Designing a nanobody against RPABC1

An arginine on a strand of the target offers a binder both a positive charge and hydrogen-bonding partners. It belongs to flowering-plant RPABC1, a subunit shared by RNA polymerases I, II and III. The site also includes other arginines and a nonpolar patch, and the binder is a 124-residue nanobody.

Target sequence: MASDGDNKRLFRVRRTVLQMLGDRGYSVKDEEIKMKLGNATNGIFVLQKALTGPARTEVAQSKKYHLEVFQEGELLVNITEHHLVPKHELLSDEEKKELLQKYTAHETQLPRIQLTDPVARYYGMKRGQVVKITRQSEVAGEYVTYRYVM

Starting nanobody: QVQLVESGGGLVQPGGSLRLSCAASGFTSSISIVAWFRQAPGKEREGVSWLDLRGGRTTYVDSVKDRFTISRHNANNTVYLQMNMLKPEDTAIYYCAAGSTDYASPFPGAFDYWGQGTQVTVSS

Modelled complex:
């Protein structure tokens, strides 16, 4: 039977996971958390301890499934709510295409964000995507930049 | 290869000043930000100050605002952290970090390159 401290920790982790799924575009309700079964190829594991080196390699090398692994400690708070973290929005493939055409640019000309970046991990970003980052400038008000995920 | 080497740490009395240096070499065009993080004994590594290399914007956490100044010397590719009005709470190992974000990320995982750290001790 879990202690009060363990229950509070698990509640915070669960809340962050629900927020994360909602921010990724999944339909999330208080009385309902559903993972698609059968043909599902995506999974999120939340572990108390880090994976061993061999286990991390096996997960990263899976070709059939896209598996994401988080430690519980990473999910005690929603990192996107940190006051220094600007809004991150993944572009659709069409939005990415329009952006590159507008600036007559190739995706390799964009500055980059690493897949290991904590915000990239929060949104489940994948190599080849483009993220829009919106922040406030003291001079110009709203300031928008774009990063290529790699 | 990207390398960061910190220097300038030491022992100082409360109210004193220190200037930390981060000598940087091998930066690629993808590196857009340099930051100082610190880690006190028993605590997690925390962001202190950030310098956007492209726009020159500086950012500070509230606890050091108006006491610390981040700057760079273009000729020798060195980033400085001038620390004034030092307090015992500022005692920590200070790390220089570099990454490709274009905002002041508070997360160590957003930074690909790290120096070895330099100890700052403010006597109580």
């Amino acid at each position: 039977m879990a202690s009060d401290g363990d229950n509070k920790r698990l509640f915070r982790v669960r809340r962050t996971v629900l927020q994360m799924l909602g921010d990724r575009g999944y339909s999330v309700k208080d009385e309902e958390i559903k993972m698609k079964l059968g043909n599902a190829t995506n999974g999120i594991f939340v572990l108390q301890k880090a994976l061993t080196g061999p286990a991390r390699t096996e997960v990263a090398q899976s070709k059939k499934y896209h598996l994401e692994v988080f430690q519980e400690g990473e999910l005690l708070v929603n990192i996107t709510e940190h006051h220094l973290v600007p809004k991150h929005e993944l572009l659709s493939d069409e939005e990415k295409k329009e952006l590159l055409q507008k600036y007559t640019a190739h995706e390799t000309q964009l500055p980059r964000i690493q897949l290991t970046d904590p915000v990239a991990r929060y949104y489940g970003m994948k190599r080849g995507q483009v993220v829009k980052i919106t922040r406030q400038s003291e001079v110009a008000g709203e300031y928008v930049t774009y990063r290529y995920v790699m | 290869q990207v390398q960061l080497v910190e220097s300038g740490g030491g022992l100082v009395q409360p109210g004193g000043s220190l200037r930390l240096s981060c000598a940087a070499s091998g930066f690629t065009s993808s590196i857009s930000i340099v930051a100082w993080f610190r880690q006190a004994p028993g605590k997690e590594r925390e962001g202190v100050s950030w310098l956007d290399l492209r726009g020159g914007r500086t950012t500070y956490v509230d606890s050091v605002k108006d006491r610390f100044t981040i700057s760079r010397h273009n000729a020798n590719n060195t980033v400085y952290l001038q620390m004034n009005m030092l307090k015992p709470e500022d005692t920590a190992i200070y790390y220089c970090a570099a990454g490709s974000t274009d905002y002041a990320s508070p997360f160590p995982g957003a930074f690909d390159y790290w120096g070895q750290g330099t100890q700052v001790t403010v006597s109580s």

Every structure, gain and loss described here is a computational estimate, not a measurement. Numbering runs sequentially along each chain, without an antibody scheme. Each trial alters the current lead, the best design so far.

The first trial is S32T/T101L/Y103H. Binder S32 in CDR1 and T101 in CDR3 graze target R147, while Y103 in CDR3 rests against target P86 and H88. Would you sort this as stronger, weaker or unchanged? Much weaker, by prediction, so the starting design stays. No reliable pose emerges. Shrinking the tyrosine may cost packing, but the three mutations cannot be separated.

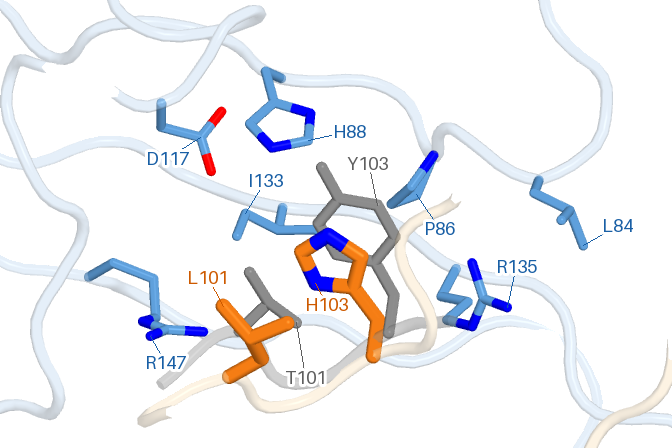
Y103H and T101L near target P86, H88 and R147, with old side chains gray, new ones orange and target residues blue. Only one of the repeated predictions is pictured each time, with dashes for its possible hydrogen bonds; the text follows the consensus of the predictions, so the two can differ.

Binder D102 in CDR3 forms a salt bridge with target R147, a hydrogen bond to T145 and a backbone hydrogen bond to R135. Does D102G make a better or a worse binder? A far worse one, as modelled, and it is dropped. The nanobody cannot be placed confidently, suggesting that this design depends on the aspartate to engage R147.

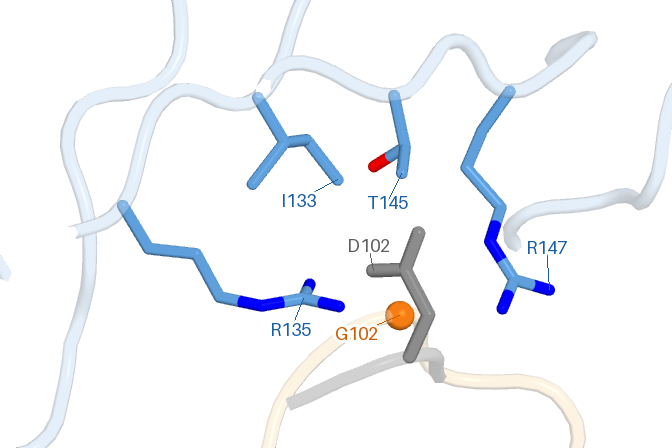
D102G beside target R135, T145 and R147.

In CDR2, binder R54 brushes target P111 and G55 has no steady partner; in CDR3, G109 skims target T116, D117 and P118. What is the expected outcome of R54E/G55D/G109K? Probably improved binding, and this becomes the current lead. K109 lies against target P118, despite nearing the like charge of R121, and binder D112 gains a hydrogen bond to target Q114. Neither new acid makes steady contact, though a more negative CDR2 may suit this arginine-rich site. The credit belongs to the set.

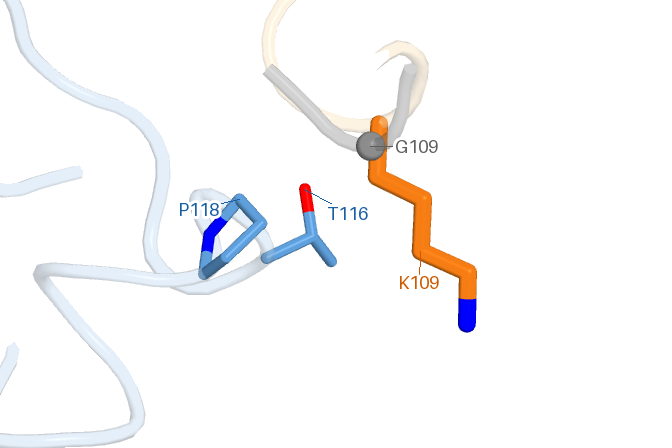
G109K beside target T116 and P118.

Binder D52 in CDR2 lightly touches target R135, D55 has no steady partner, and P106 in CDR3 nestles against target H82, L84 and V85. True or false: D52N/D55S/P106G boosts affinity? False; predicted affinity falls sharply, and the current lead stays. No dependable pose appears. Lost proline packing, a looser loop and reduced negative charge could all contribute.

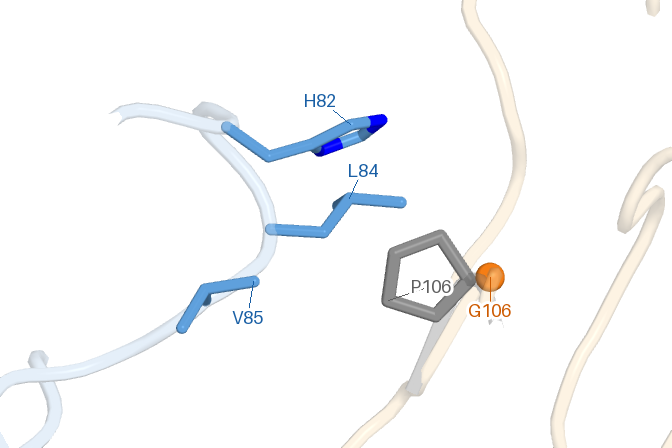
P106G beside target H82, L84 and V85.

In the current lead, binder D102 still bonds to target R135, T145 and R147. Is D102G likely to reinforce the interaction in this setting? Yes, the prediction improves, and the mutation is kept. G102 retains the backbone bond to R135. Binder E54 now forms a salt bridge with target R147, binder D55 hydrogen-bonds to target Y143, and binder Y103 reaches target V85, although binder S100 and D112 lose hydrogen bonds. The mutation that hurt earlier probably helps because E54 can now take over the pairing with R147.

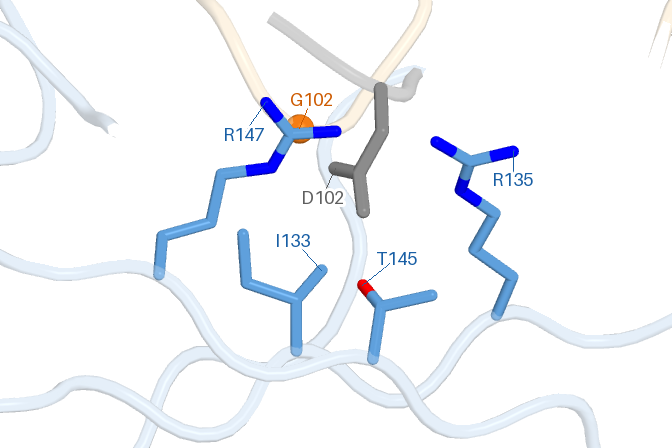
D102G among target I133, R135, T145 and R147.

Next comes S32A/T59I/D112E. The old contacts are all faint: binder S32 with target R147, T59 in CDR2 with target L84, and D112 in CDR3 with target Q114 and T116. Stronger binder, weaker binder or no change? Stronger, as computed, and all three carry forward. Binder E112 forms a salt bridge with target R112 and packs and hydrogen-bonds with Q114. Binder S100 and K109 gain backbone bonds to target R147 and T116, respectively, and binder A110 meets target D117, while D55 loses its bond to target Y143 and K109 leaves target P118. Glutamate's longer reach is a plausible cause, since A32 and I59 remain marginal, but it is not tested alone.

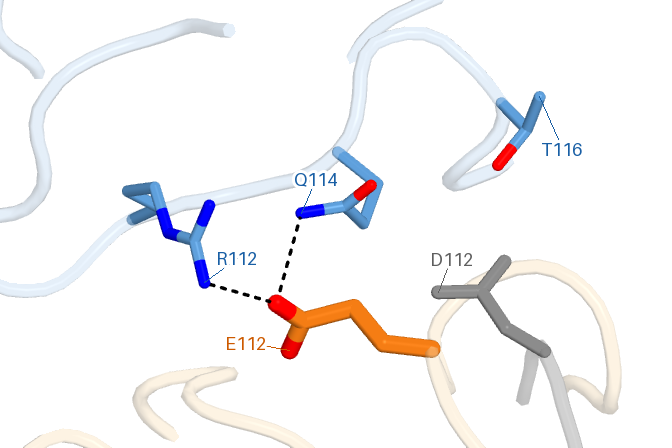
D112E beside target R112, Q114 and T116.

Binder I59 grazes target L84, G102 bonds through its backbone to target R135, and F107 in CDR3 sits on target I79, V85 and P118. Would you judge I59S/G102D/F107S better or worse? Far worse in predicted binding, so it is set aside. There is no trustworthy pose, but a small polar serine seems a poor replacement for phenylalanine on that nonpolar patch.

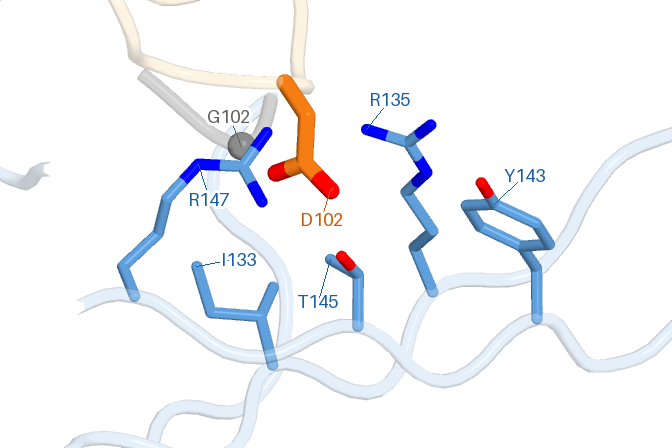
G102D near target R135, Y143, T145 and R147.

D55G/G102D/K109G restores three starting residues. Binder D55 brushes target R135, while G102 and K109 make backbone bonds to target R135 and T116. What outcome do you expect? Greatly diminished predicted binding, leaving the current lead in place. D102 regains target T145 and R147, but binder D52 and E54 lose their salt bridges to target R135 and R147, binder T101 loses its backbone bond to R147, and G109 makes only glancing contact. The aspartate may compete with the CDR2 acids.

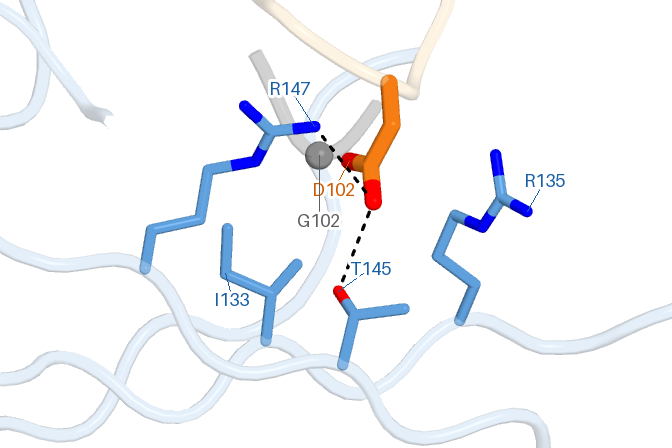
G102D beside target R135, T145 and R147.

Binder K109 both leans on target T116 and makes a backbone bond to it. True or false: K109F raises affinity? False; modelled affinity drops steeply, and lysine stays. F109 settles against target E74 and P118 in a shifted pose. New packing appears elsewhere, but binder S100 and T101 lose their backbone bonds to target R147. The ring may draw the loop out of alignment.

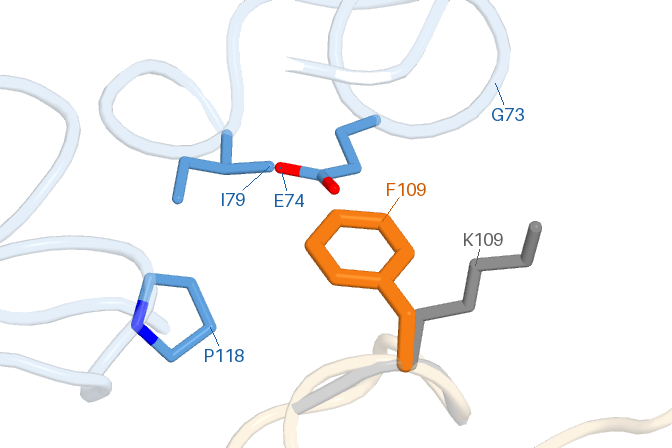
K109F near target E74, I79 and P118.

Binder T101 and G102 make backbone bonds to target R147 and R135, and A110 in CDR3 rests on target D117. Is T101R/G102D/A110L likely to reinforce the interaction? No, it is predicted to undermine it badly, and is discarded. R101 forms a salt bridge with target D117 and L110 meets target P118, but the pose moves, breaking binder E54's bridge to R147 and binder Y103's hydrogen bond to D117. The new contacts apparently cannot repay those displaced.

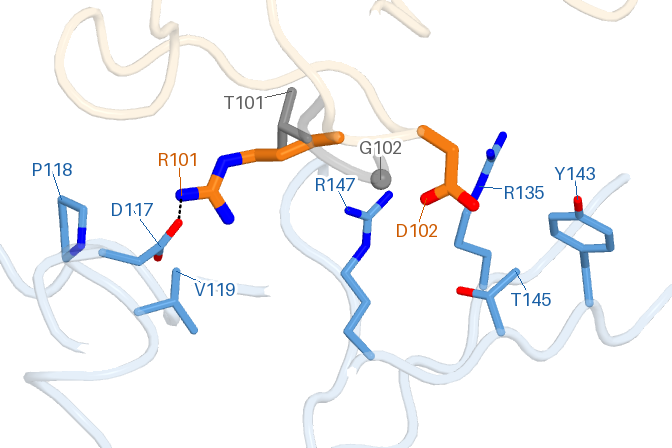
G102D and T101R near target D117, R135 and R147.

Consider S30A/Y103L/F107L. Binder S30 in CDR1 has no steady partner, Y103 lies against target V85, P86, H88 and D117, and F107 covers target I79, V85 and P118. Which bin fits: stronger, weaker or unchanged? Much weaker, by prediction, and nothing is kept. No convincing pose forms. Leucine is nonpolar too, but may lack the broad face these rings supply.

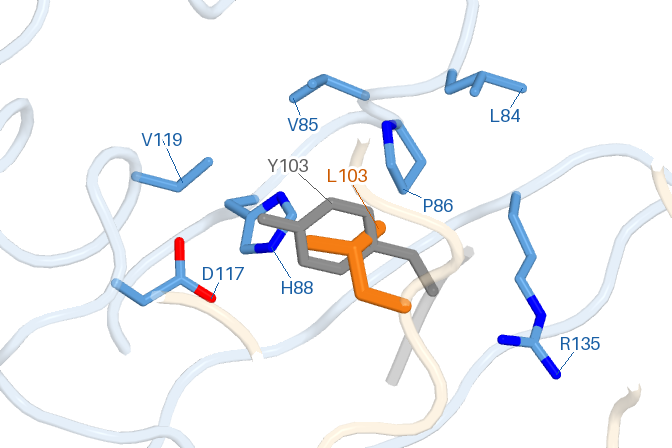
Y103L among target V85, P86, H88 and D117.

Binder I59 skims target L84, T101 makes its backbone bond to target R147, and F107 occupies the nonpolar patch. Does I59L/T101E/F107W give a better or a worse binder? A far worse one, as computed, so the current lead holds. The placement is uncertain. Tryptophan may fit the patch poorly, or the new acid may disturb the arrangement around R147.

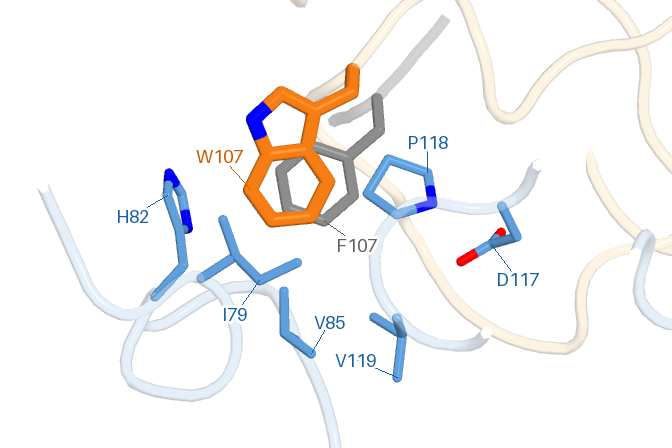
F107W beside target I79, V85 and P118.

Binder I59 and CDR3's A104 only brush target L84, while Y103 adds a hydrogen bond with target D117 to its packing. What should we expect from I59V/Y103F/A104L? Sharply diminished binding is predicted, and the set is dropped. Without a reliable pose, both the missing tyrosine hydroxyl and crowding by leucine remain possible causes.

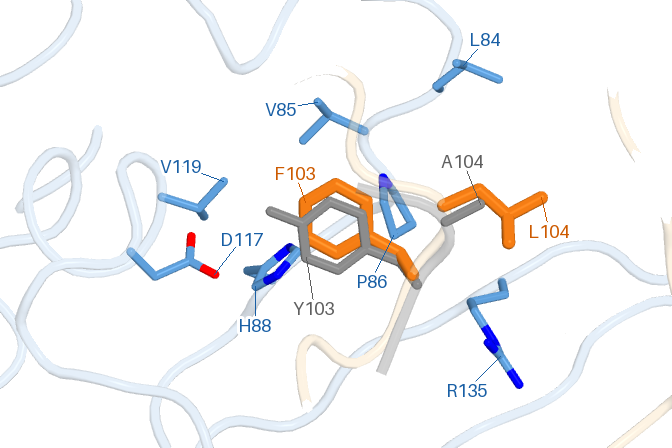
Y103F and A104L near target L84, H88 and D117.

Y103L/A104E/F107R replaces the two binder rings that share target V85, plus the alanine beside target L84. True or false: affinity goes up? False; computed affinity goes far down, and the current lead stays. No pose is dependable, but putting charges against nonpolar surface while removing aromatic packing is probably costly.

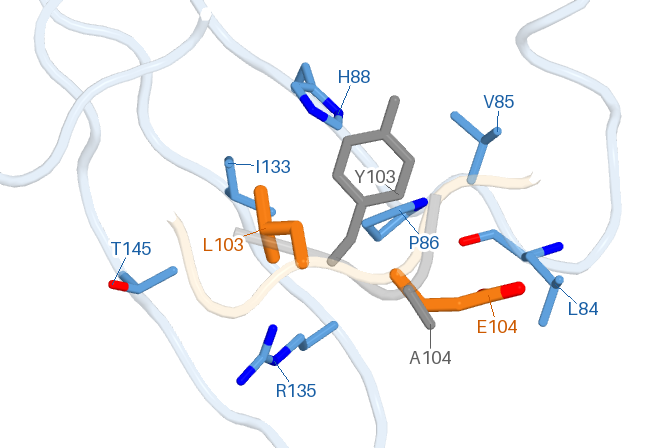
Y103L and A104E near target L84, V85, P86 and H88.

Binder D55 grazes target R135, R57 in CDR2 sits near that same positive charge while touching target S137, and P106 rests on target H82 and L84. Is D55T/R57V/P106A likely to strengthen the interaction? No, it is much weaker as modelled, and is not kept. No clear pose results. Any relief of repulsion may be outweighed by lost packing and proline rigidity.

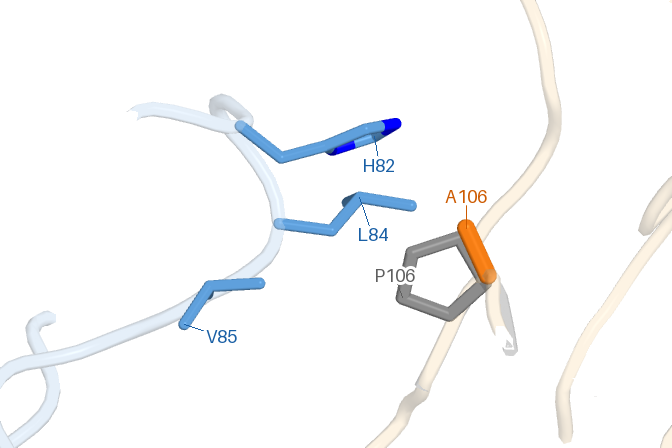
P106A beside target H82, L84 and V85.

Binder G102 has just its backbone bond to target R135. Where does G102E belong: stronger, weaker or unchanged? Much weaker in prediction, so glycine stays. E102 keeps that bond, touches target P111 and forms a salt bridge with R147. However, binder E54 and T101 lose their bonds to R147, and binder K109 loses its bond to target T116. This lone mutation supports the idea that an acid here displaces a more useful network.

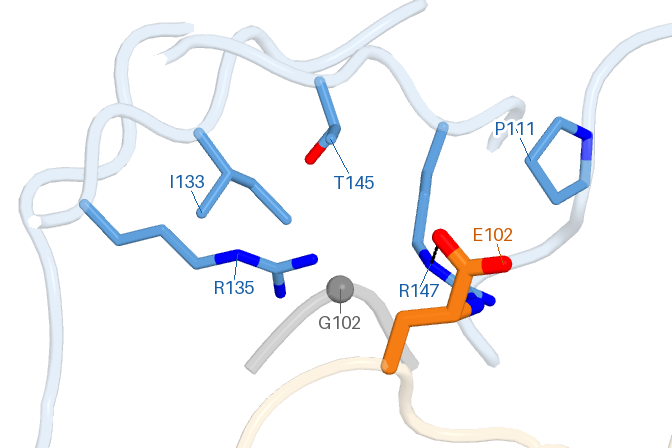
G102E near target P111, R135 and R147.

Binder G102 bonds to target R135, P106 lies on target H82 and L84, and F107 covers target I79, V85 and P118. Is G102Q/P106Q/F107I better or worse? Far worse, by prediction, and it is rejected. The complex has no credible pose; crowding at 102 and disrupted nonpolar packing are both plausible.

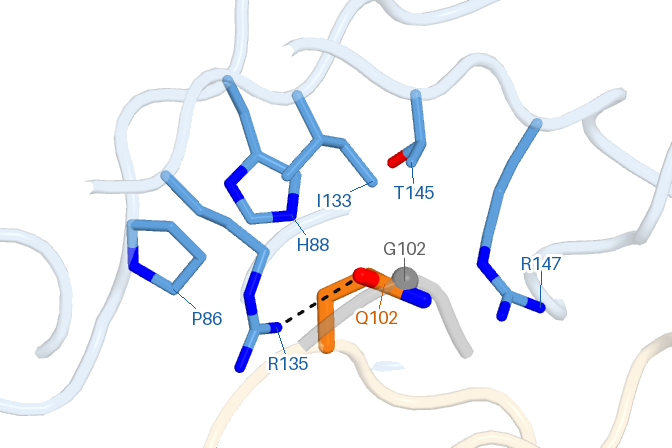
G102Q near target R135, T145 and R147.

The best design overall comes from the sixth trial and carries S32A/R54E/G55D/T59I/D102G/G109K/D112E. Its predicted binding is far better than the start's, with moderate confidence in the modelled interface.

Final nanobody: QVQLVESGGGLVQPGGSLRLSCAASGFTSSIAIVAWFRQAPGKEREGVSWLDLEDGRTIYVDSVKDRFTISRHNANNTVYLQMNMLKPEDTAIYYCAAGSTGYASPFPKAFEYWGQGTQVTVSS

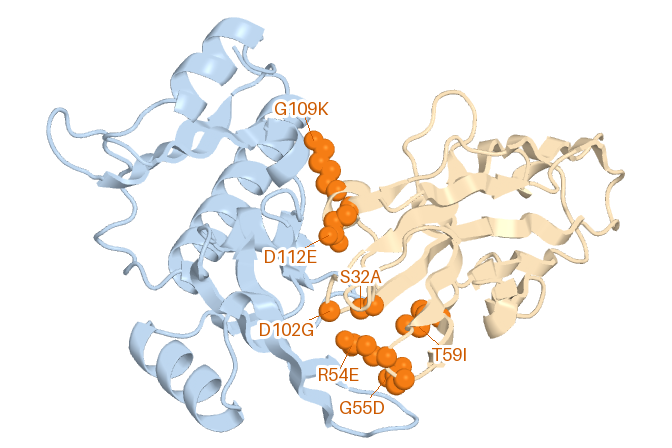
The final complex, with the target pale blue, the binder pale orange and side chains that differ from the start as orange spheres.

What does this target want? The predictions favor acids that reach its arginines: binder D52 and E54 for R135, E54 for R147, and binder E112 for target R112 and nearby Q114. They also favor backbone hydrogen bonds from binder positions 100 to 102, with glycine at 102 once CDR2 carries its added acids. Lysine is preferred to phenylalanine at binder position 109.

On the nonpolar side, they favor keeping binder W50 and P106 against target L84, Y103 against target V85, P86, H88 and D117, and F107 on target I79, V85 and P118. W50 is never varied, and the other three change only alongside other mutations, so their individual weights remain uncertain. The predictions argue against replacing those CDR3 rings, adding a competing acid at 102, or gaining a contact at the cost of the network around target R147.